Side-chain changes in a nanobody against a protein adenylyltransferase

The target, a protein adenylyltransferase: MKNKEIEDIKKKILKILKKNKVVRAGIFGSFARGEQRKNSDIDILIETSRPLGFEFVGIQFELEDKLGKKVDLLTYKSIHPLLRERILNEEIRII

The starting nanobody (VHH): AVQLQASGGGFVQPGGSLRLSCAASGFTVIDYEMGWFRQAPGKEREFVSSISAGDGTTNYADSVKGRFTISRDNSKNTVYLQMNSLRAEDTATYYCAKRSYDVTSAENTYWGQGTQVTVSS

Modelled complex:
């Protein structure tokens, strides 16, 4: 399941995440399950030390610019309760 | 209908100043988080500054902190971005933005028309 693409993504974005005070992060969804297609969005979970508002949208754009792909950025608190256990079980941690 | 009219862009030399305005209609600016983003050619939009609903807490990107100031005038329903000590790397189209909810995606962000800022010697 884990592959070189996931490690490449982690290397590319770690500096961005730390610069933006992200304290927890992981990849979930099709990339975490190895089911991604050529044009799949990259699903990323983050937790920050404080609520961000528009800064959150800024992080999403910064990640998209670095990766050259659409990023679906979510907080751990925003995970739907019925999906939470599944998503966290498939999560591949970055931080 | 929600409308955001950004203005005040222009051509300026390095070290100069500009003040951008974002006149809002269809909603009251104090009730929503308002912000400024910018987009240089070939790049995604990047966060510049925001002002929170209600209490007016401000946030700034590191690249503009100390040089830019976001503010609002509730009597004119307008948000401002004062830009001082401008640099060539500040050249971009600047967009005013309104959030509808405290949500995690750009889909719930309303974008105004951009105003061009060009900083060149």
């Amino acid at each position: 399941m884990k592959n070189k693409e996931i490690e490449d993504i982690k290397k590319k974005i770690l500096k961005i995440l730390k610069k933006n005070k992200v304290v927890r992060a992981g990849i979930f969804g099709s990339f975490a399950r190895g089911e991604q297609r050529k044009n799949s969005d990259i699903d990323i979970l983050i937790e920050t030390s404080r609520p961000l508002g528009f800064e959150f949208v800024g992080i999403q754009f910064e990640l998209e610019d670095k990766l050259g792909k659409k990023v679906d950025l979510l907080t751990y608190k925003s995970i739907h309760p019925l999906l939470r256990e599944r998503i966290l079980n498939e999560e591949i941690r970055i931080i | 209908a929600v409308q955001l009219q950004a203005s005040g862009g222009g051509f300026v030399q390095p070290g100069g100043s500009l003040r951008l305005s974002c006149a809002a209609s269809g909603f009251t600016v104090i009730d929503y988080e308002m912000g400024w983003f910018r987009q240089a050619p070939g790049k995604e939009r990047e966060f510049v500054s925001s002002i929170s609903a209600g209490d007016g807490t401000t946030n700034y990107a590191d690249s503009v902190k100390g040089r830019f100031t976001i503010s609002r005038d509730n009597s004119k329903n307008t948000v401002y971005l004062q830009m001082n000590s401008l640099r060539a790397e500040d050249t971009a189209t600047y967009y005013c933005a309104k959030r509808s909810y405290d949500v995690t995606s750009a889909e719930n962000t309303y974008w105004g028309q951009g105003t061009q800022v060009t900083v060149s010697s």

Residues are numbered sequentially along each chain, without an antibody numbering scheme. All structures and binding effects described here were computed, and none was measured.

The site was a mostly helical stretch of the target, from G53 to D65, with two prominent aromatic residues. Target F54 was surrounded by binder E33 of CDR1, S50 of CDR2, A97, R99 and T109 of CDR3, and framework residues F37 and F47. Target F61 lay against binder framework residues F37, E44, R45 and W111. Each round was built on the best design so far, called the template.

1. S50Y, A97N and T104H were made together, and predicted engagement of the target waned. In the template, binder S50 and A97 lay against target F54, and binder T104 against target F56. The variant could not be placed reliably, so its contacts were unknown. Larger side chains may have crowded F54, but no single change could be blamed.

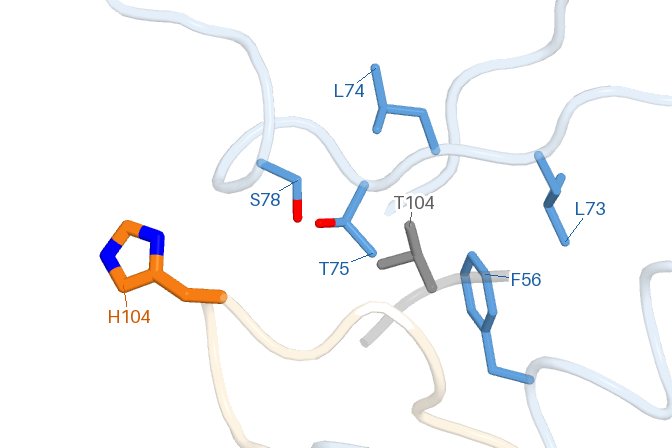
T104H, with the variant laid onto the earlier pose, showing the old side chain in gray, the new one in orange, and target F56, L73, L74, T75 and S78 in blue. Throughout, dashed lines are the polar contacts of just the one model drawn; a bond that most other predictions lack is treated as absent in the text.

2. Introduced into this binder, E33V, M34R and S105G were a predicted setback for binding. Binder E33 had rested on target G53 and F54 and hydrogen-bonded to the F54 backbone, while M34 in CDR1 and S105 in CDR3 only grazed the target. No dependable model of the new complex emerged. A valine side chain cannot form that hydrogen bond, which was one plausible cost.

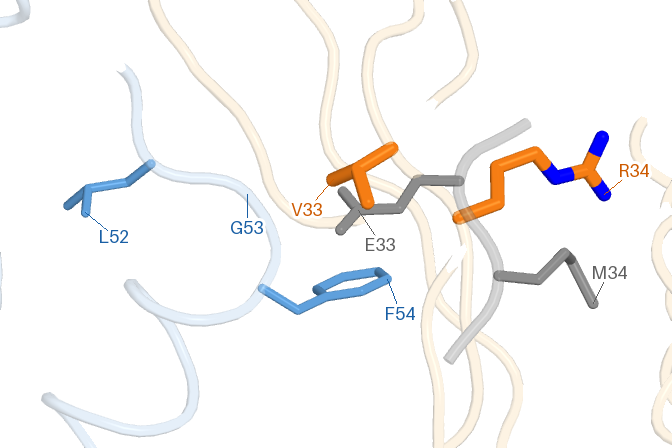
E33V and M34R, with target L52, G53 and F54.

3. The M34L, A97L and T109I variant was compared with the template, and its predicted binding was worse. Binder A97 and T109 had both pressed against target F54, with M34 at the margin, and the variant's position was uncertain. All three replacements were hydrophobic, so offering an aromatic ring nonpolar neighbours was apparently not enough.

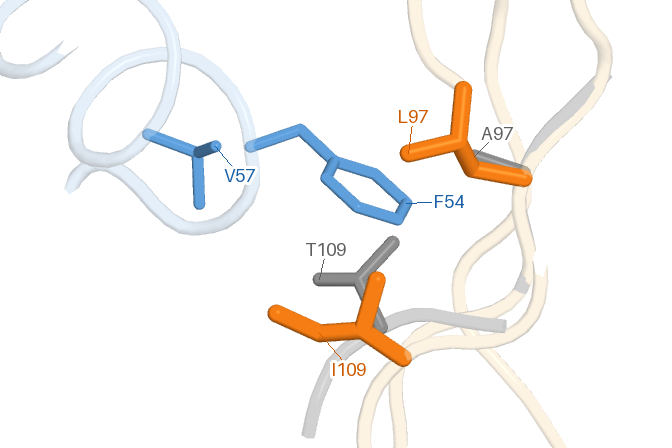
T109I and A97L, superimposed on the earlier pose, with target F54 and V57.

4. Binding was evaluated for E33D alone, which hurt it in the prediction. Aspartate keeps the charge of glutamate but is one methylene shorter. The variant had no convincing placement, so the explanation remained an inference: the binder probably needed the full reach of glutamate to lie along target G53 and bond to the F54 backbone.

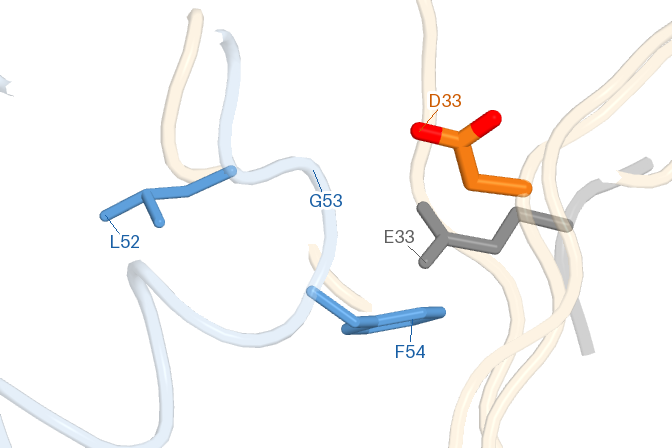
E33D, with target L52, G53 and F54.

5. With A97Y, K98V and T104M, all in CDR3, modelled engagement of the target weakened. Binder A97 had touched target F54, K98 had only brushed it, and T104 had met target F56. The new contacts could not be established. Tyrosine may have been too large for the space alanine occupied, although the other changes could also have contributed.

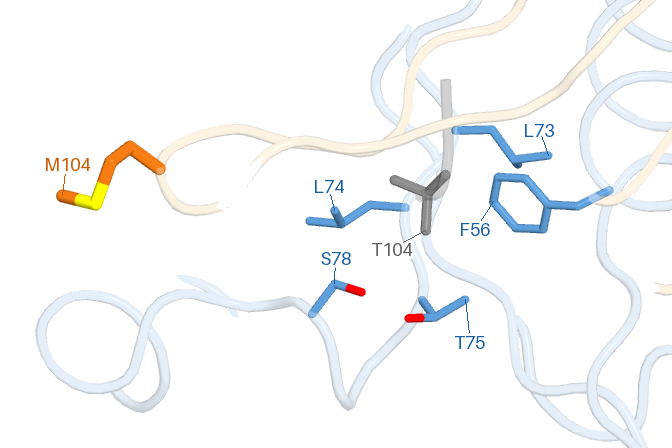
T104M, laid onto the earlier pose, with target F56, L73, L74, T75 and S78.

6. G35Y, N59Q and T109I together set back predicted binding. Binder G35 in CDR1 had sat at the edge of target F54, N59 in CDR2 against target E55, and T109 against F54. The variant found no trustworthy bound position. A ring where glycine had no side chain could have obstructed F54, but this round did not isolate that effect.

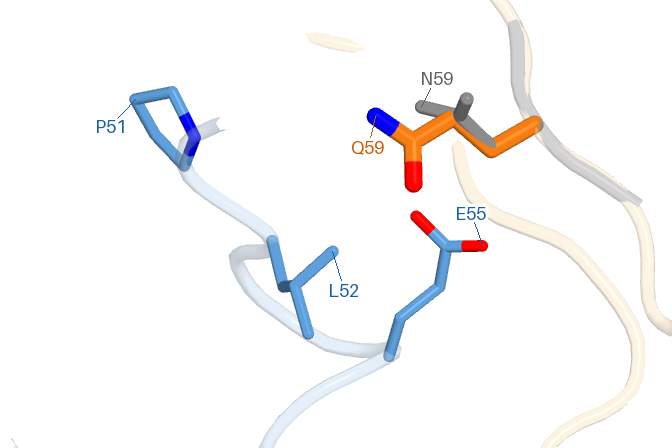
N59Q, superimposed on the earlier pose, with target P51, L52 and E55.

7. Set against the template, the M34F, R99I and T104N variant was predicted to bind worse. Binder R99 had lain across target G53 and F54, T104 had touched target F56, and M34 had made little contact. Isoleucine replaced a long, flexible, charged side chain with a short, branched one, but without a reliable complex the cause stayed open.

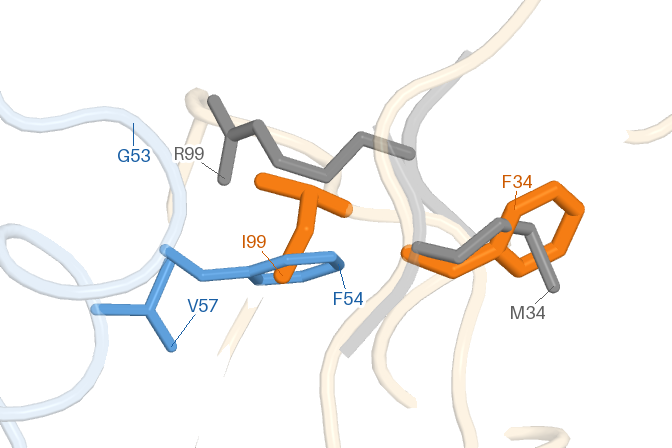
R99I and M34F, laid onto the earlier pose, with target G53, F54 and V57.

8. A106T, in CDR3, neither helped nor hurt computed binding to any clear degree. Alanine had skimmed target V57, Q60 and F61, whereas threonine settled against V57 and Q60 and hydrogen-bonded to Q60. An added hydrogen bond can be worth little, since both partners give up bonds to water to form it. The starting design remained the template.

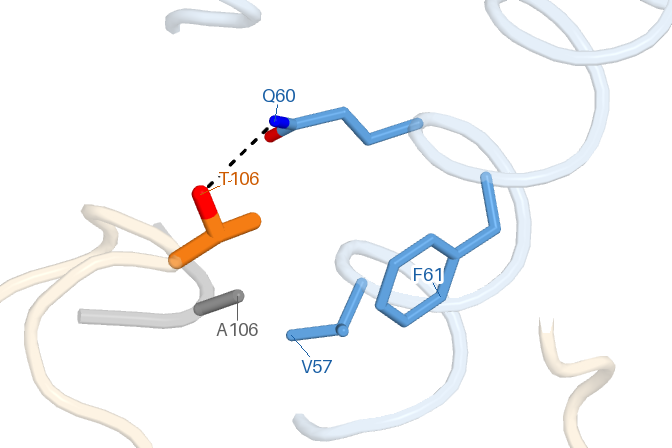
A106T, with target V57, Q60 and F61.

9. Predicted engagement by the G35E, S50K and T104N variant declined. Binder G35 had bordered target F54, S50 had touched it, and T104 had touched target F56. No clear binding arrangement was obtained. Two long, charged side chains beside a phenyl ring would be costly to bury, which may have contributed.

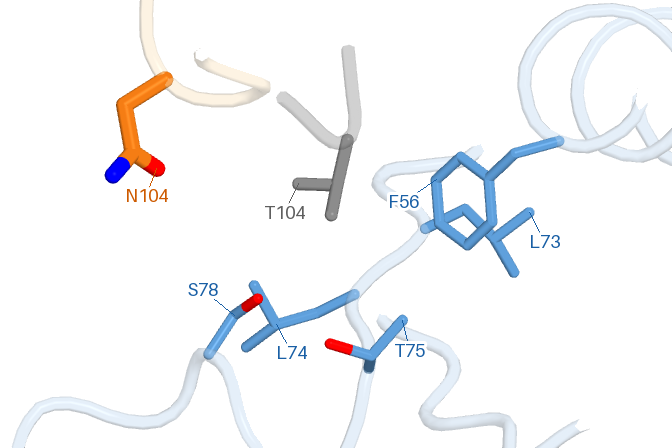
T104N, superimposed on the earlier pose, with target F56, L73, L74, T75 and S78.

10. Introduced together, E33T, G35Y and T104V were a setback for modelled binding. They removed the binder carboxylate that bonded to the target F54 backbone, added bulk near that ring, and made the neighbour of target F56 nonpolar. The variant could not be positioned with confidence, and any effect of valine at 104 was inseparable from the other two.

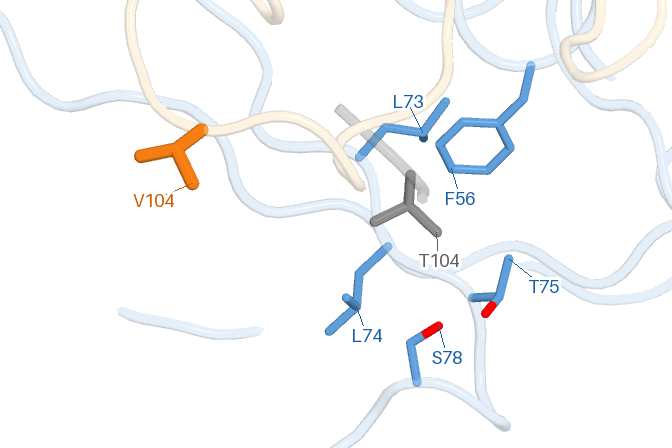
T104V, laid onto the earlier pose, with target F56, L73, L74, T75 and S78.

11. The A106G variant was compared with the template, and its predicted binding was better. The faint contacts of alanine with target V57, Q60 and F61 disappeared, and glycine made no lasting ones, so the contacts did not explain the gain. Extra backbone freedom in CDR3 was one possibility. This variant became the template.

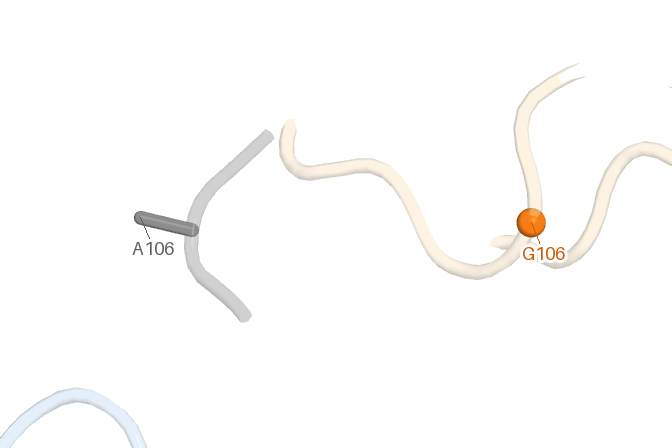
A106G, with the old binder laid onto the new pose and no target residue near enough to draw.

12. Binding was evaluated for R99S, T104I and the reversion G106A, which together helped it greatly in the prediction. Binder S99 kept the contact with target F54 but gave up target G53. T104 had no persistent contact in this template, whereas I104 lay against both G53 and F54, and the restored A106 met target F61. Isoleucine plausibly gave the region around F54 a better nonpolar cover, although the credit belonged to the set. All three changes were carried forward.

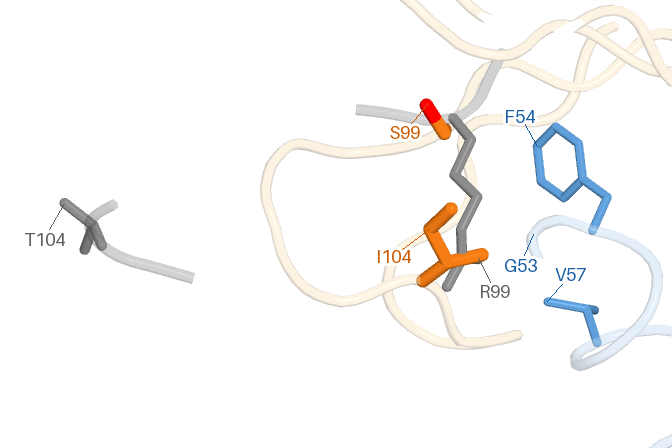
R99S and T104I, with target G53, F54 and V57.

13. With E33I, G35W and A106L, predicted engagement fell sharply. The template had binder E33 bonded to the target F54 backbone, G35 just beside that residue, and A106 against target F61. The variant had no reliable placement. Losing the hydrogen bond while enlarging two small residues probably outweighed any benefit from added hydrophobic surface.

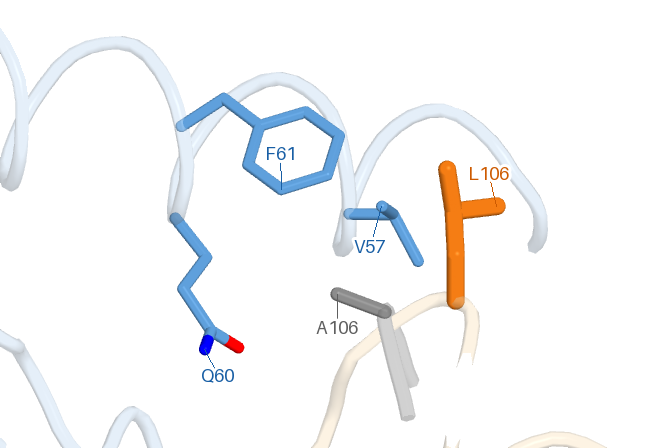
A106L, with target V57, Q60 and F61.

14. Introduced into CDR3, K98R, S99R and D102E were an improvement for predicted binding. Their own contacts hardly changed: binder residue 98 still grazed target F54, 99 still lay against it, and 102 still had no regular partner on the target. Elsewhere, binder I104 exchanged target F54 for F56 and V57, and the backbone of binder A106 gained a hydrogen bond to target Q60. The benefit may therefore have come from a resettling of the loop. This variant, with arginine back at 99, became the template.

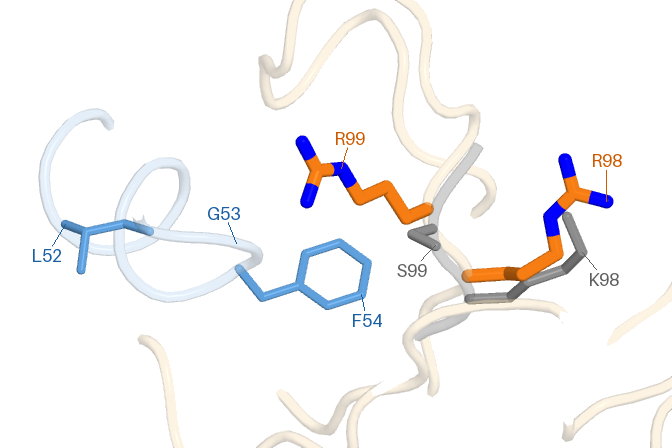
S99R and K98R, with target L52, G53 and F54.

15. Judged against the template, A97W was predicted to bind far worse. The methyl group of binder A97 had touched target F54, and with an indole in its place no credible complex was found. This single change suggested that there was little spare room, in keeping with the earlier variants that carried asparagine, leucine or tyrosine here.

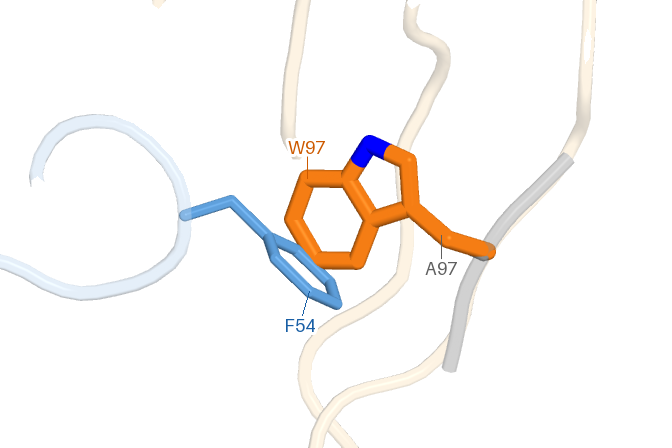
A97W, superimposed on the earlier pose, with target F54.

16. T109V was evaluated alone and hurt computed binding severely. Valine, nearly the same shape as threonine, kept the contact with target F54 and added target V57, while binder R99 regained target G53. However, binder I104 lost target G53 and V57, and binder E107 lost its hydrogen bond to target Q60. The threonine hydroxyl may have helped hold CDR3 in shape, which would also fit the two poorer variants containing T109I.

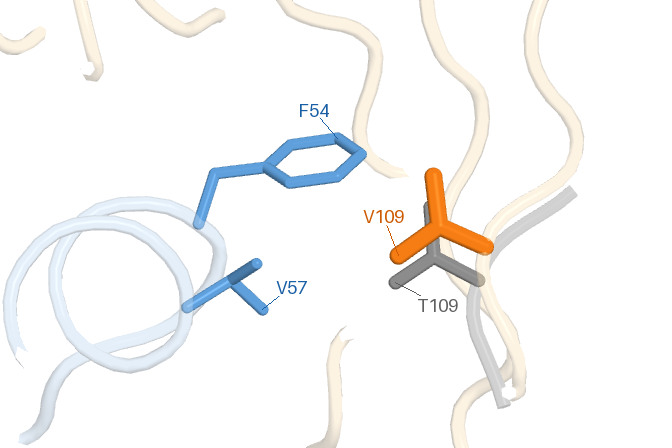
T109V, with target F54 and V57.

17. Modelled engagement by the E33R, S50F and T109R variant dropped steeply. All three original binder residues had lined the space around target F54, and the replacements could not be placed with any certainty. A reversed charge at 33 and added bulk at 50 and 109 were each plausible causes.

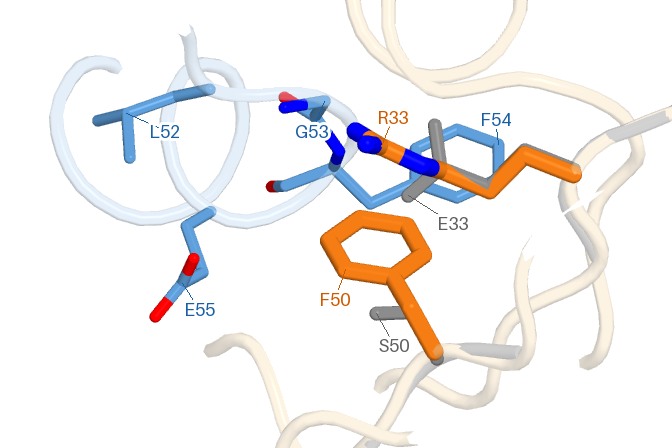
E33R and S50F, laid onto the earlier pose, with target L52, G53, F54 and E55.

18. On its own, R98N was a large setback for predicted binding. Both arginine and asparagine only brushed target F54. Yet binder I104 lost target G53 and V57, and a backbone hydrogen bond between binder E44 and target D65 disappeared. A long, basic side chain at 98 therefore seemed to act indirectly, perhaps by supporting the conformation of CDR3.

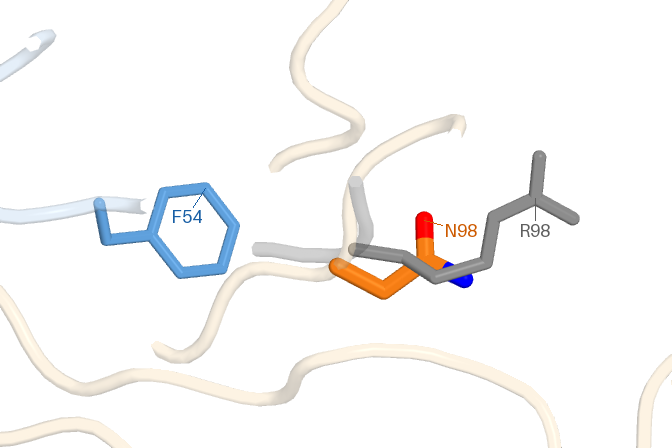
R98N, with target F54.

19. The E33I, R98W and A106L variant was compared with the template, and its expected binding was far worse. Binder E33 had bonded to the target F54 backbone, R98 had grazed F54, and A106 had touched target F61 while its backbone bonded to target Q60. The new contacts were undetermined, but the result agreed with the sensitivity of 33 and 98 to single changes.

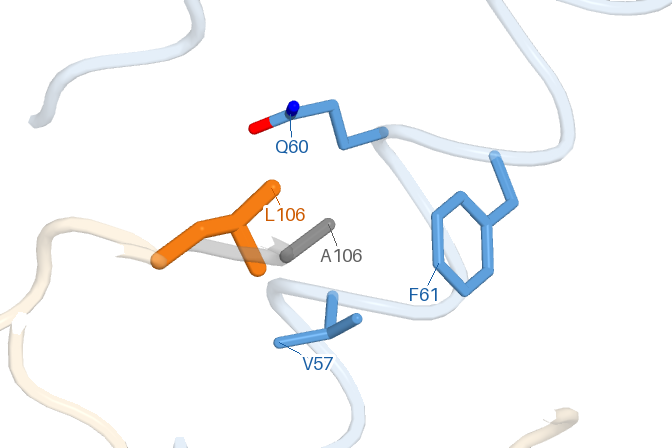
A106L, with target V57, Q60 and F61.

The best design overall came from round 14: AVQLQASGGGFVQPGGSLRLSCAASGFTVIDYEMGWFRQAPGKEREFVSSISAGDGTTNYADSVKGRFTISRDNSKNTVYLQMNSLRAEDTATYYCARRSYEVISAENTYWGQGTQVTVSS

It differed from the start by K98R, D102E and T104I, since positions 99 and 106 had returned to their original residues. Its predicted binding was far better than that of the start, and its interface was modelled with confidence.

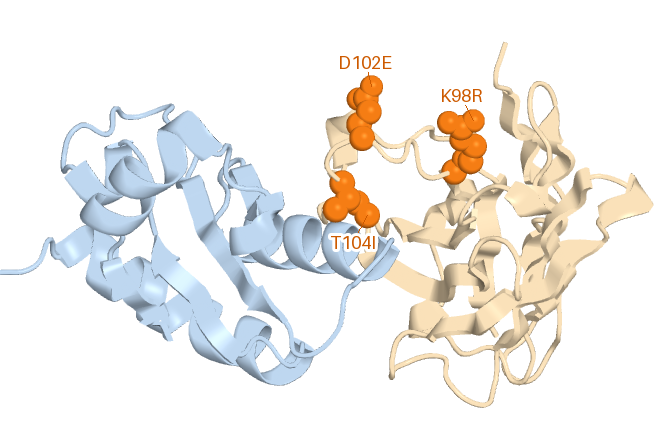
The whole final complex, with the target in pale blue, the binder in pale orange and the side chains that differ from the start as orange spheres.

The predictions favored a close-fitting enclosure for target F54, built from the binder's aromatic F37 and F47, small S50 and A97, T109, and R99, where serine also appeared in an improved design. Position 33 favored glutamate, which reached the F54 backbone. Target F61 was covered by binder F37, E44, R45, W111 and a small residue at 106. Polar contacts completed the rim, with binder A106 and E107 bonding to target Q60, E107 forming a salt bridge with target K70, and E44 bonding to target D65.

Within CDR3, the predictions favored a long basic residue at 98, threonine over valine at 109, and nonpolar isoleucine at 104 against target G53, F56 and V57, although none of the three retained changes was tested alone. They argued against shortening or replacing E33 and against enlarging A97. On the weaker evidence of combined changes, they also argued against bulk or charge at binder positions 35 and 50.